# Nanobody substitutions against a bacterial DinB family protein

Target, a DinB family protein from Bacteria: MNTDFLRNQLRMSGWFLDQALAGITHEASLHPTPTGQTINWLVGHLADARGGALALLSGERSWPDAELALYKRGADSLDPARALPLSELTRRFASVQEPLLQHLKSLTDERAAQKAPFSPSGNPEETVGSLMGVLAFHEVYHVGQVGLLRRWAGLARVV

Starting nanobody (both chains are numbered sequentially): QVQLQESGGGLVQAGGSLRLSCAASGRTFGLPIMGWFRQAPGKEREFVATIDWKGGGTYYTDSVKGRFTISRDNAKNTVYLQMNSLKPDDTAVYYCAAAKEWGWSPDSSVRYDYWGQGTQVTVSS

Modelled complex:
Amino acid sequence: MNTDFLRNQLRMSGWFLDQALAGITHEASLHPTPTGQTINWLVGHLADARGGALALLSGERSWPDAELALYKRGADSLDPARALPLSELTRRFASVQEPLLQHLKSLTDERAAQKAPFSPSGNPEETVGSLMGVLAFHEVYHVGQVGLLRRWAGLARVV
Amino acid sequence: QVQLQESGGGLVQAGGSLRLSCAASGRTFGLPIMGWFRQAPGKEREFVATIDWKGGGTYYTDSVKGRFTISRDNAKNTVYLQMNSLKPDDTAVYYCAAAKEWGWSPDSSVRYDYWGQGTQVTVSS
């Protein structure tokens, strides 16, 4: 499977997340928002998804699953006392990037065509390959939310 | 609230087959992810198989691939585990589990919100 476009998208979402988080402290990342989602939750949610995607491709987890399970989909509000440091979440998100891109670069047509273990859209034709496309969409979607929340809260004091 | 009730466990000789059922109640439509875990005496609970809402996404632990088949009937809110070519190592309490939301780690027990009480499967040599 040719994954050049997909790998470029994942590099771009990584870069844009780094820009959107510039100057945001751990404490600011936990500020309440009208939707209940915080910047901290969104970054943890992105890291959790990347970790899961890499584990699907490599067969190995980057960290014990319980450590980021509190960032799973459906956990719209996060107890600030249980939140991980923002720097730890960004470190985990970034650490998965190169291994994930390597596994995508070497992804065979046979592996990419295998049935996905789940489909967020309920697509019965979801494959391992198409699920990686869902990851790329998921990252763009949530990085956009981080950018919006950054501006709403005035957290970074834009220069 | 969701309640899960397993059935179909029992004693079977090695090489035999069993079909487990898990009926979900307290909902108006299907749970996004349902699955089976098992726990042998003295061991941690381990993942067996999972199936998504539409029934297209299935995932199995390596030791059961080709022998076990997970399926679901959304009209009955029921998930099945067909277990063929059973081995003594398959002896365990089998638990049905369900998650409120789909996620990237369907093989991790911490991701599941609802659990059945379990059904015993014993495979004699």

All structures and binding effects described here are computed, not measured.

## W104L, S105Q, S108K and D113Q

With these four substitutions in CDR3, predicted affinity falls sharply, and the mutant cannot be placed on the target with confidence. In the starting design, W104 lies against the target's A49, G52, A53, F118, L131 and L135, a largely nonpolar pocket. S105 hydrogen-bonds to target R61 and D65, S108 also bonds to D65, and D113 forms a salt bridge with target K72.

Leucine offers much less surface than tryptophan, the two serines give way to longer side chains, and glutamine lacks the charge that pairs with K72. Any of these could contribute. The starting design remains the baseline.

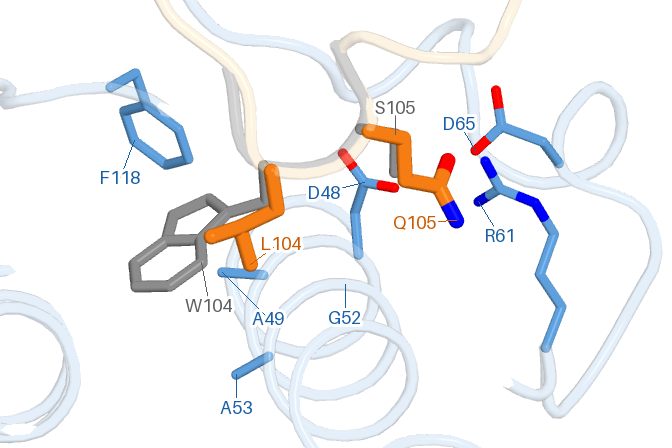
W104L and S105Q laid onto the starting pose near target D48, G52, R61, D65 and F118, with old side chains in gray, new ones in orange and target residues in blue. Here and below, any dashes link polar atoms that lie close in one sampled model; the discussion ignores those that don't recur across predictions.

## E101S, W102Y, S105R and D107W

This CDR3 mutant is a better predicted binder. R105 reaches further than serine, forming salt bridges with target D48 and D65, bonding to the D48 backbone and lying across G51 and G52. W107 gives up the aspartate's salt bridge with target R61, but covers A55, L56, R61 and D65 and hydrogen-bonds to D65. S101 trades a salt bridge with target R73 for a hydrogen bond to its backbone. Y102 keeps the tryptophan's contacts with target R73, F118 and P120 and adds a hydrogen bond to R73.

Nearby, the binder's S108 loses its hydrogen bond to target D65, and its R111 exchanges a salt bridge with D65 for a backbone bond. An arginine between two acids and a large ring on a partly nonpolar surface are both plausible gains, though their shares cannot be separated here. All four substitutions enter the baseline.

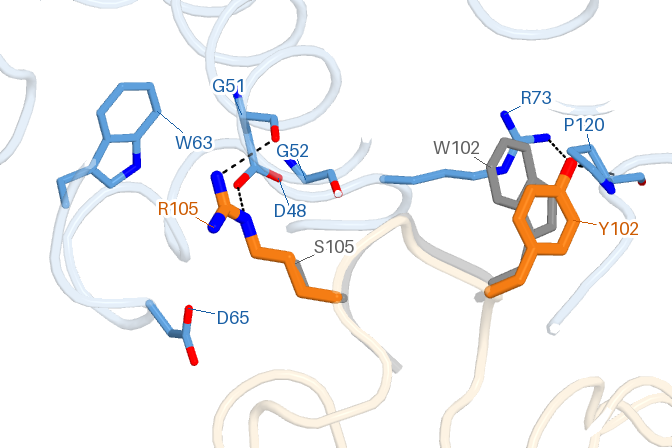
S105R and W102Y, shown with target D48, G51, G52, D65, R73 and P120.

## R111E

The modelled interface improves when this CDR3 charge is reversed. The contacts at the site do not explain why: R111 has a salt bridge with target D48, a bond to the D65 backbone and contact with K72, whereas E111 only puts a like charge near D48.

Elsewhere in the binder, R105 settles against target D65, P106 meets F118 and S108 regains its hydrogen bond to D65, while W107 loses its own. One possible reading is that R105 already serves the acidic patch and a second arginine crowds it. E111 is carried forward.

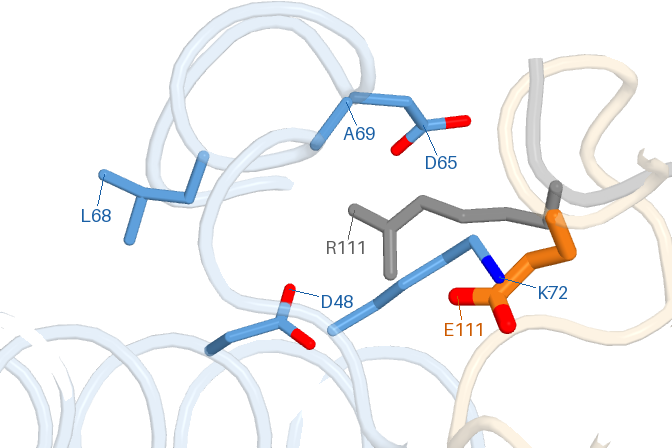
R111E, shown with target D48, D65, A69 and K72.

## D52S, G55K, G57D and E111P

Predicted affinity falls steeply for this combination, which yields no reliable pose. Three of the substitutions lie in CDR2. In the baseline, D52 rests on target F118 and bonds to the S119 backbone, the G55 backbone bonds to target K115, and G57 grazes K115 to P117.

The mutant shortens residue 52, replaces two flexible glycines with charged residues and constrains CDR3 with a proline. The loss cannot be assigned to any one of these, and none is kept.

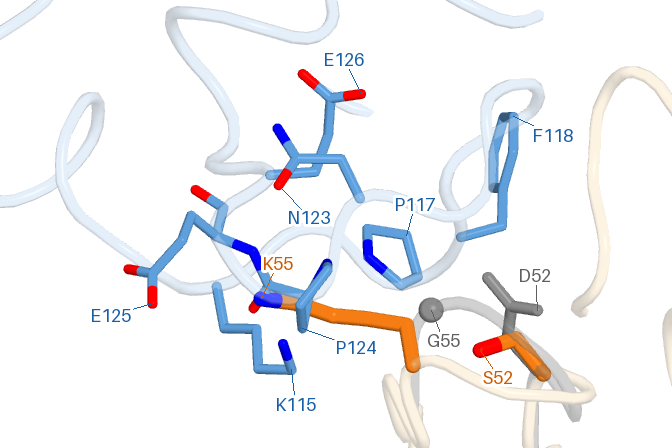
G55K and D52S laid onto the baseline pose near target K115, P117, F118, N123 and P124.

## G55R

Arginine at this CDR2 position makes a much poorer predicted binder, despite the contacts it adds. In place of the glycine's backbone bond to target K115, R55 bonds to the backbone of A116, N123 and E126 and lies against S119 and P124.

The cost may be paid in CDR3, where Y102 loses a hydrogen bond to the target's S119 backbone, W104 loses contact with G52 and R105 no longer rests on D65. Accommodating such a long side chain may shift the binder on the target. The baseline keeps G55.

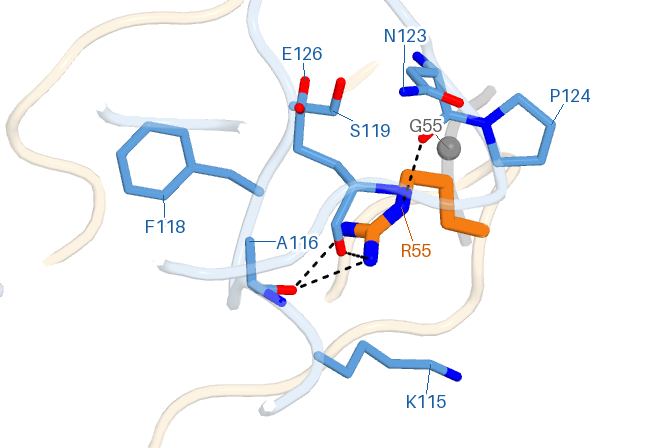
G55R, shown with target K115, A116, S119, N123, P124 and E126.

## W104F

The modelled interface deteriorates markedly with the smaller aromatic ring. F104 touches the same target residues as W104 (A49, G52, A53, F118, L131 and L135), and the only contact lost is the packing of neighboring R105 against target D65.

That small difference hardly accounts for the result. Phenylalanine probably reaches the same pocket walls while filling the space between them less completely. W104 stays.

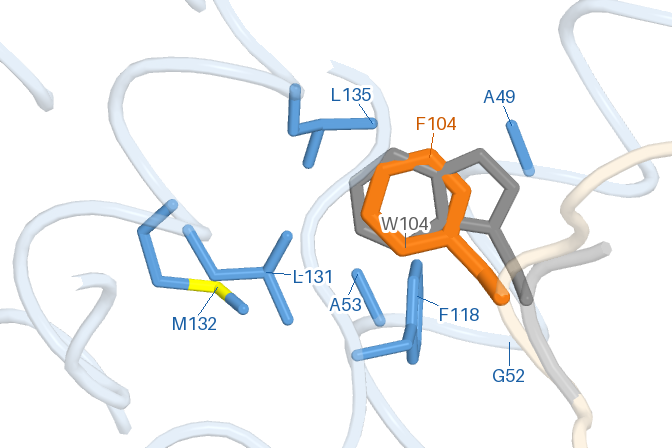
W104F among target A49, G52, A53, F118, L131 and L135.

## T58I

Predicted affinity drops a long way with T58I, although either residue only brushes target P117. The changes appear elsewhere in CDR2: D52 loses its contacts with target F118 and the S119 backbone, and G55 loses its bond to K115. In CDR3, K100 gains a bond to the target's G74 backbone and P106 meets P117, evidently without compensating.

Threonine may help hold CDR2 in a shape that fits the target loop, which would make its role indirect. The baseline is unchanged.

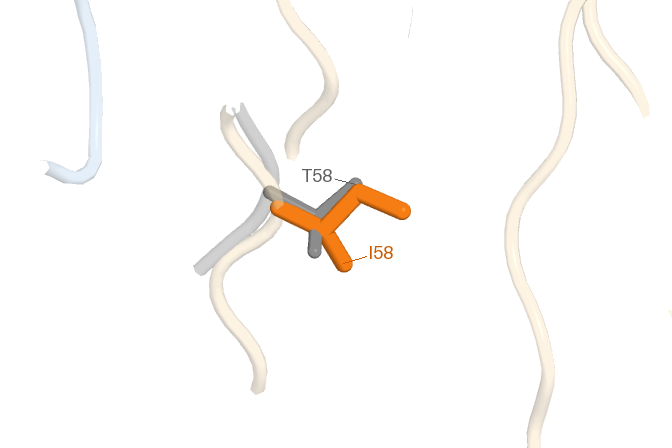
T58I, with no target residue near enough to be drawn.

## Y102F

Removing the tyrosine hydroxyl gives a far poorer predicted binder. In the current baseline, Y102 lies on target F118, S119 and P120 and hydrogen-bonds to the S119 backbone. F102 keeps that packing and also touches target R73, but the hydrogen bond disappears, as does the bond from the binder's G55 to target K115.

The hydroxyl therefore seems to fasten the ring to the target loop in a way that packing alone does not. Y102 is retained.

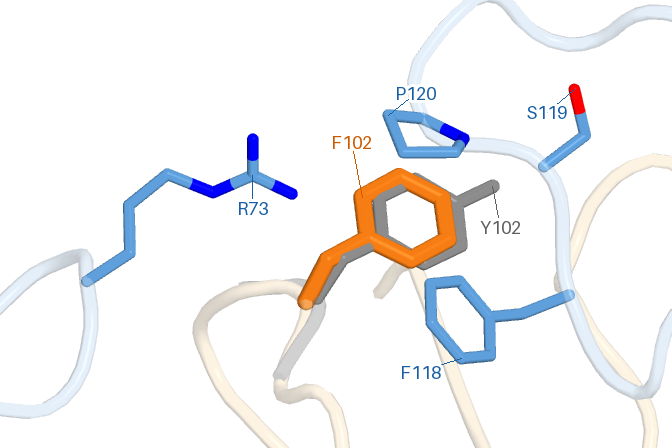
Y102F, shown with target R73, F118, S119 and P120.

## G103L

With leucine here, predicted affinity falls heavily and no dependable pose emerges. G103 makes only a glancing contact with target F118, but it sits between Y102 and W104. Glycine can adopt backbone angles that other residues resist, and CDR3 may need that freedom to seat both rings. The substitution is dropped.

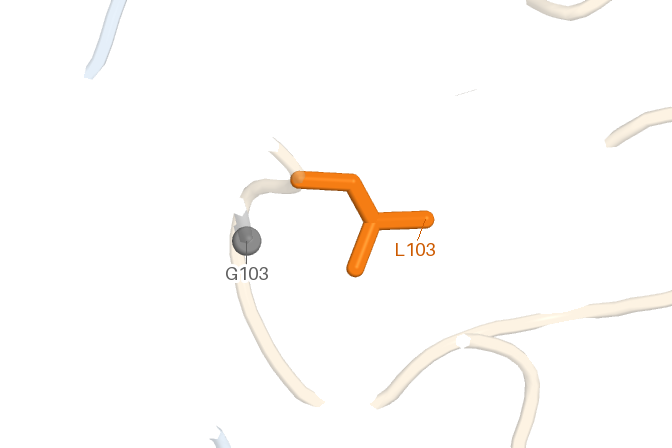
G103L, with no target residue within drawing range.

## R105Y

The modelled interface deteriorates greatly when tyrosine replaces this arginine. Y105 covers target D48, G51, G52 and D65 and bonds to the G52 backbone, but the salt bridges to D48 and D65 and the bond to the D48 backbone are gone. Target K72 also switches its salt bridge from the binder's D113 to E111.

A neutral ring occupies the site without balancing its acids, which suggests that charge matters here. R105 remains in the baseline.

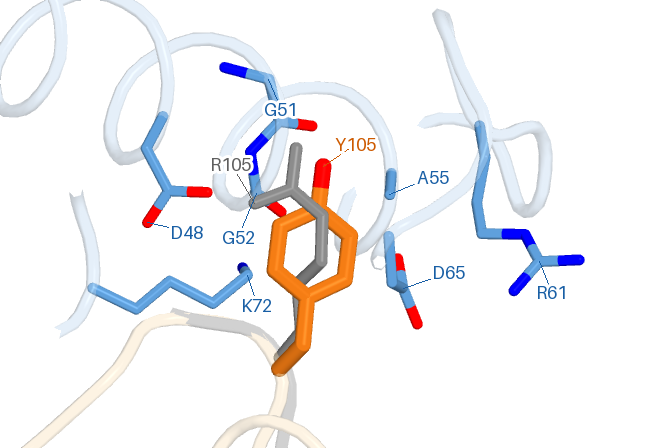
R105Y, shown with target D48, G51, G52, D65 and K72.

## R105P

Proline at the same position is also a much poorer predicted binder, and its placement on the target is uncertain. It has neither the reach nor the charge to engage target D48 and D65. Directly ahead of the binder's P106, it probably also stiffens the backbone beside W104. It is not carried forward.

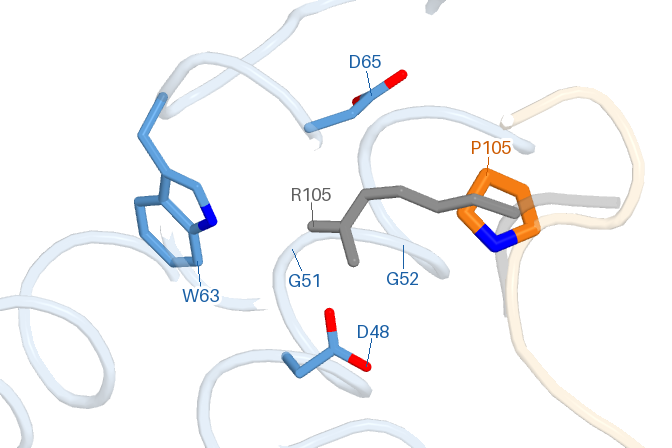
R105P laid onto the baseline pose near target D48, G51, G52, W63 and D65.

## G103P

Predicted affinity falls substantially with G103P. Proline makes fuller contact with target F118 than glycine does, but the surrounding binder residues rearrange. Y102 moves its hydrogen bond from the target's S119 backbone to that of P120, P106 slides from F118 to P117, G55 lets go of K115, and R105 comes near the like charge of K72.

Together with G103L, this suggests that the loop shape glycine allows is worth more than added contact. G103 stays.

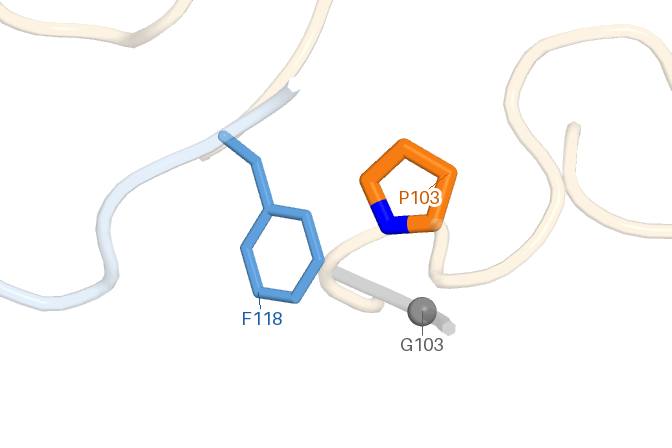
G103P beside target F118.

## G55T

Predicted affinity rises with threonine at this CDR2 position. T55 preserves the backbone bond to target K115 and adds packing against G122, N123 and P124, with no contacts lost elsewhere.

The comparison with G55R suggests room for a compact side chain, which can meet the target loop without disturbing CDR3. T55 joins the baseline.

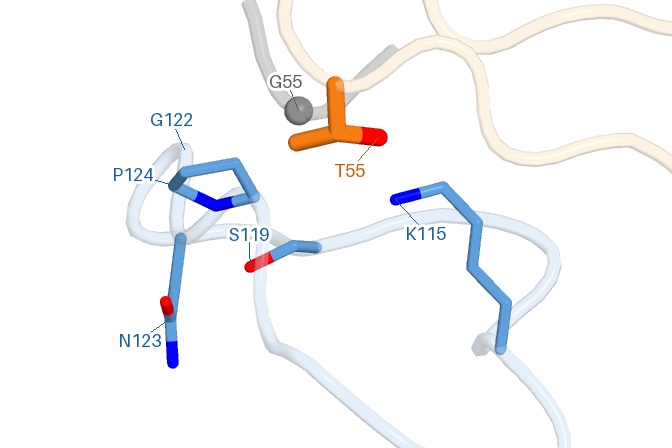
G55T, shown with target K115, S119, G122, N123 and P124.

## G56A, S101F, Y102A and R105K

This mutant is a poorer predicted binder. A102 gives up the tyrosine's packing on target F118 to P120 and its bond to S119, making only a backbone bond to R73. K105 holds a salt bridge with target D48 and contact with G52, but loses D65 and the D48 backbone bond. F101 gains packing on target R73 and G74, while A56, like glycine, scarcely meets K115. The binder's W104 also loses contact with target G52.

The losses at 102 and 105 are likely contributors, in keeping with the single substitutions there, but neither is isolated. The baseline stands.

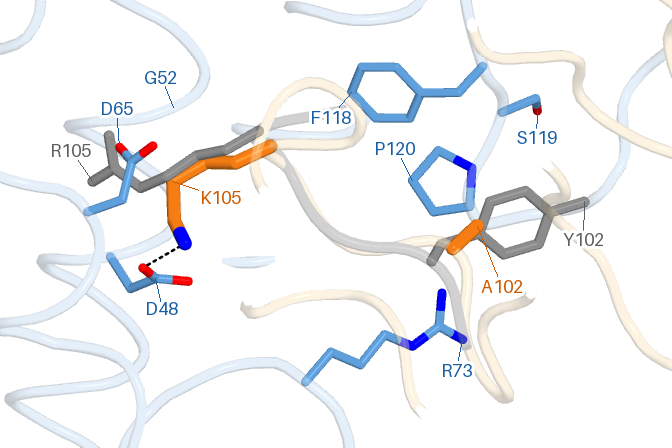
R105K and Y102A, shown with target D48, G52, D65, R73, F118 and P120.

## G57N, Y102I, S108T and D113R

The modelled interface deteriorates severely with these substitutions. I102 still touches target F118 and P120 but has no hydrogen bond to S119, and T108 touches D65 without the serine's hydrogen bond. N57 gains a bond to the target's A116 backbone, and R113 forms a salt bridge with target D76.

Meanwhile the binder's T55 loses its bond to target K115, and R105 loses its salt bridge with D65 and approaches K72, which now pairs with E111. The new contacts apparently do not offset those lost. None of the four substitutions is kept.

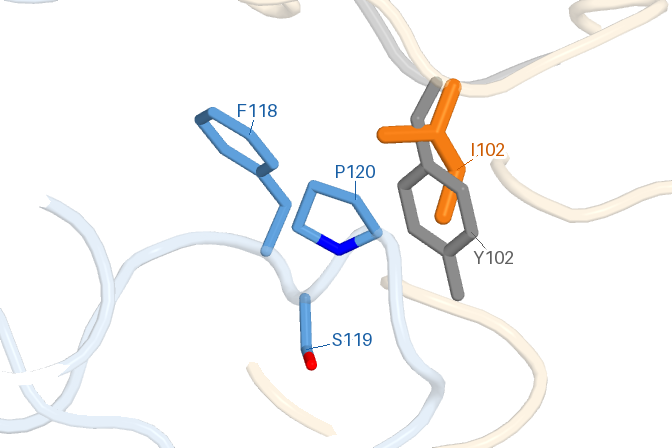
Y102I, shown with target F118, S119 and P120.

## The resulting design

The best design overall carries G55T, E101S, W102Y, S105R, D107W and R111E. It is a far better predicted binder than the starting nanobody, and its interface is modelled with confidence.

Sequence: QVQLQESGGGLVQAGGSLRLSCAASGRTFGLPIMGWFRQAPGKEREFVATIDWKTGGTYYTDSVKGRFTISRDNAKNTVYLQMNSLKPDDTAVYYCAAAKSYGWRPWSSVEYDYWGQGTQVTVSS

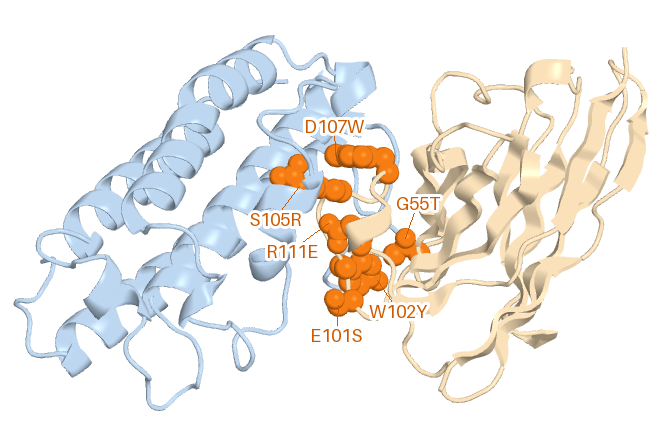
The whole complex, with the target in pale blue, the binder in pale orange and the side chains that differ from the start as orange spheres.

## What the predictions favor on this target

The predictions favor an interface carried mainly by CDR3. Tryptophan at 104 suits the pocket between the target's helical residues and F118, where even phenylalanine falls well short. Arginine at 105 spans target D48 and D65, and tyrosine at 102 combines ring packing with a hydrogen bond to the S119 backbone. W107 covers target A55, L56 and R61, although it was never tested alone. Glutamate is preferred to arginine at 111, for reasons the contacts leave unclear.

In CDR2, the predictions favor a compact threonine at 55 against target G122 to P124, alongside D52 at F118 and S119 and Y59 at L56 and P117. They argue against a long basic side chain at 55, a smaller ring at 104, and loss of the hydroxyl at 102 or the charge at 105. G103 and T58 are best left in place: they hardly touch the target, yet appear to shape the loops that do.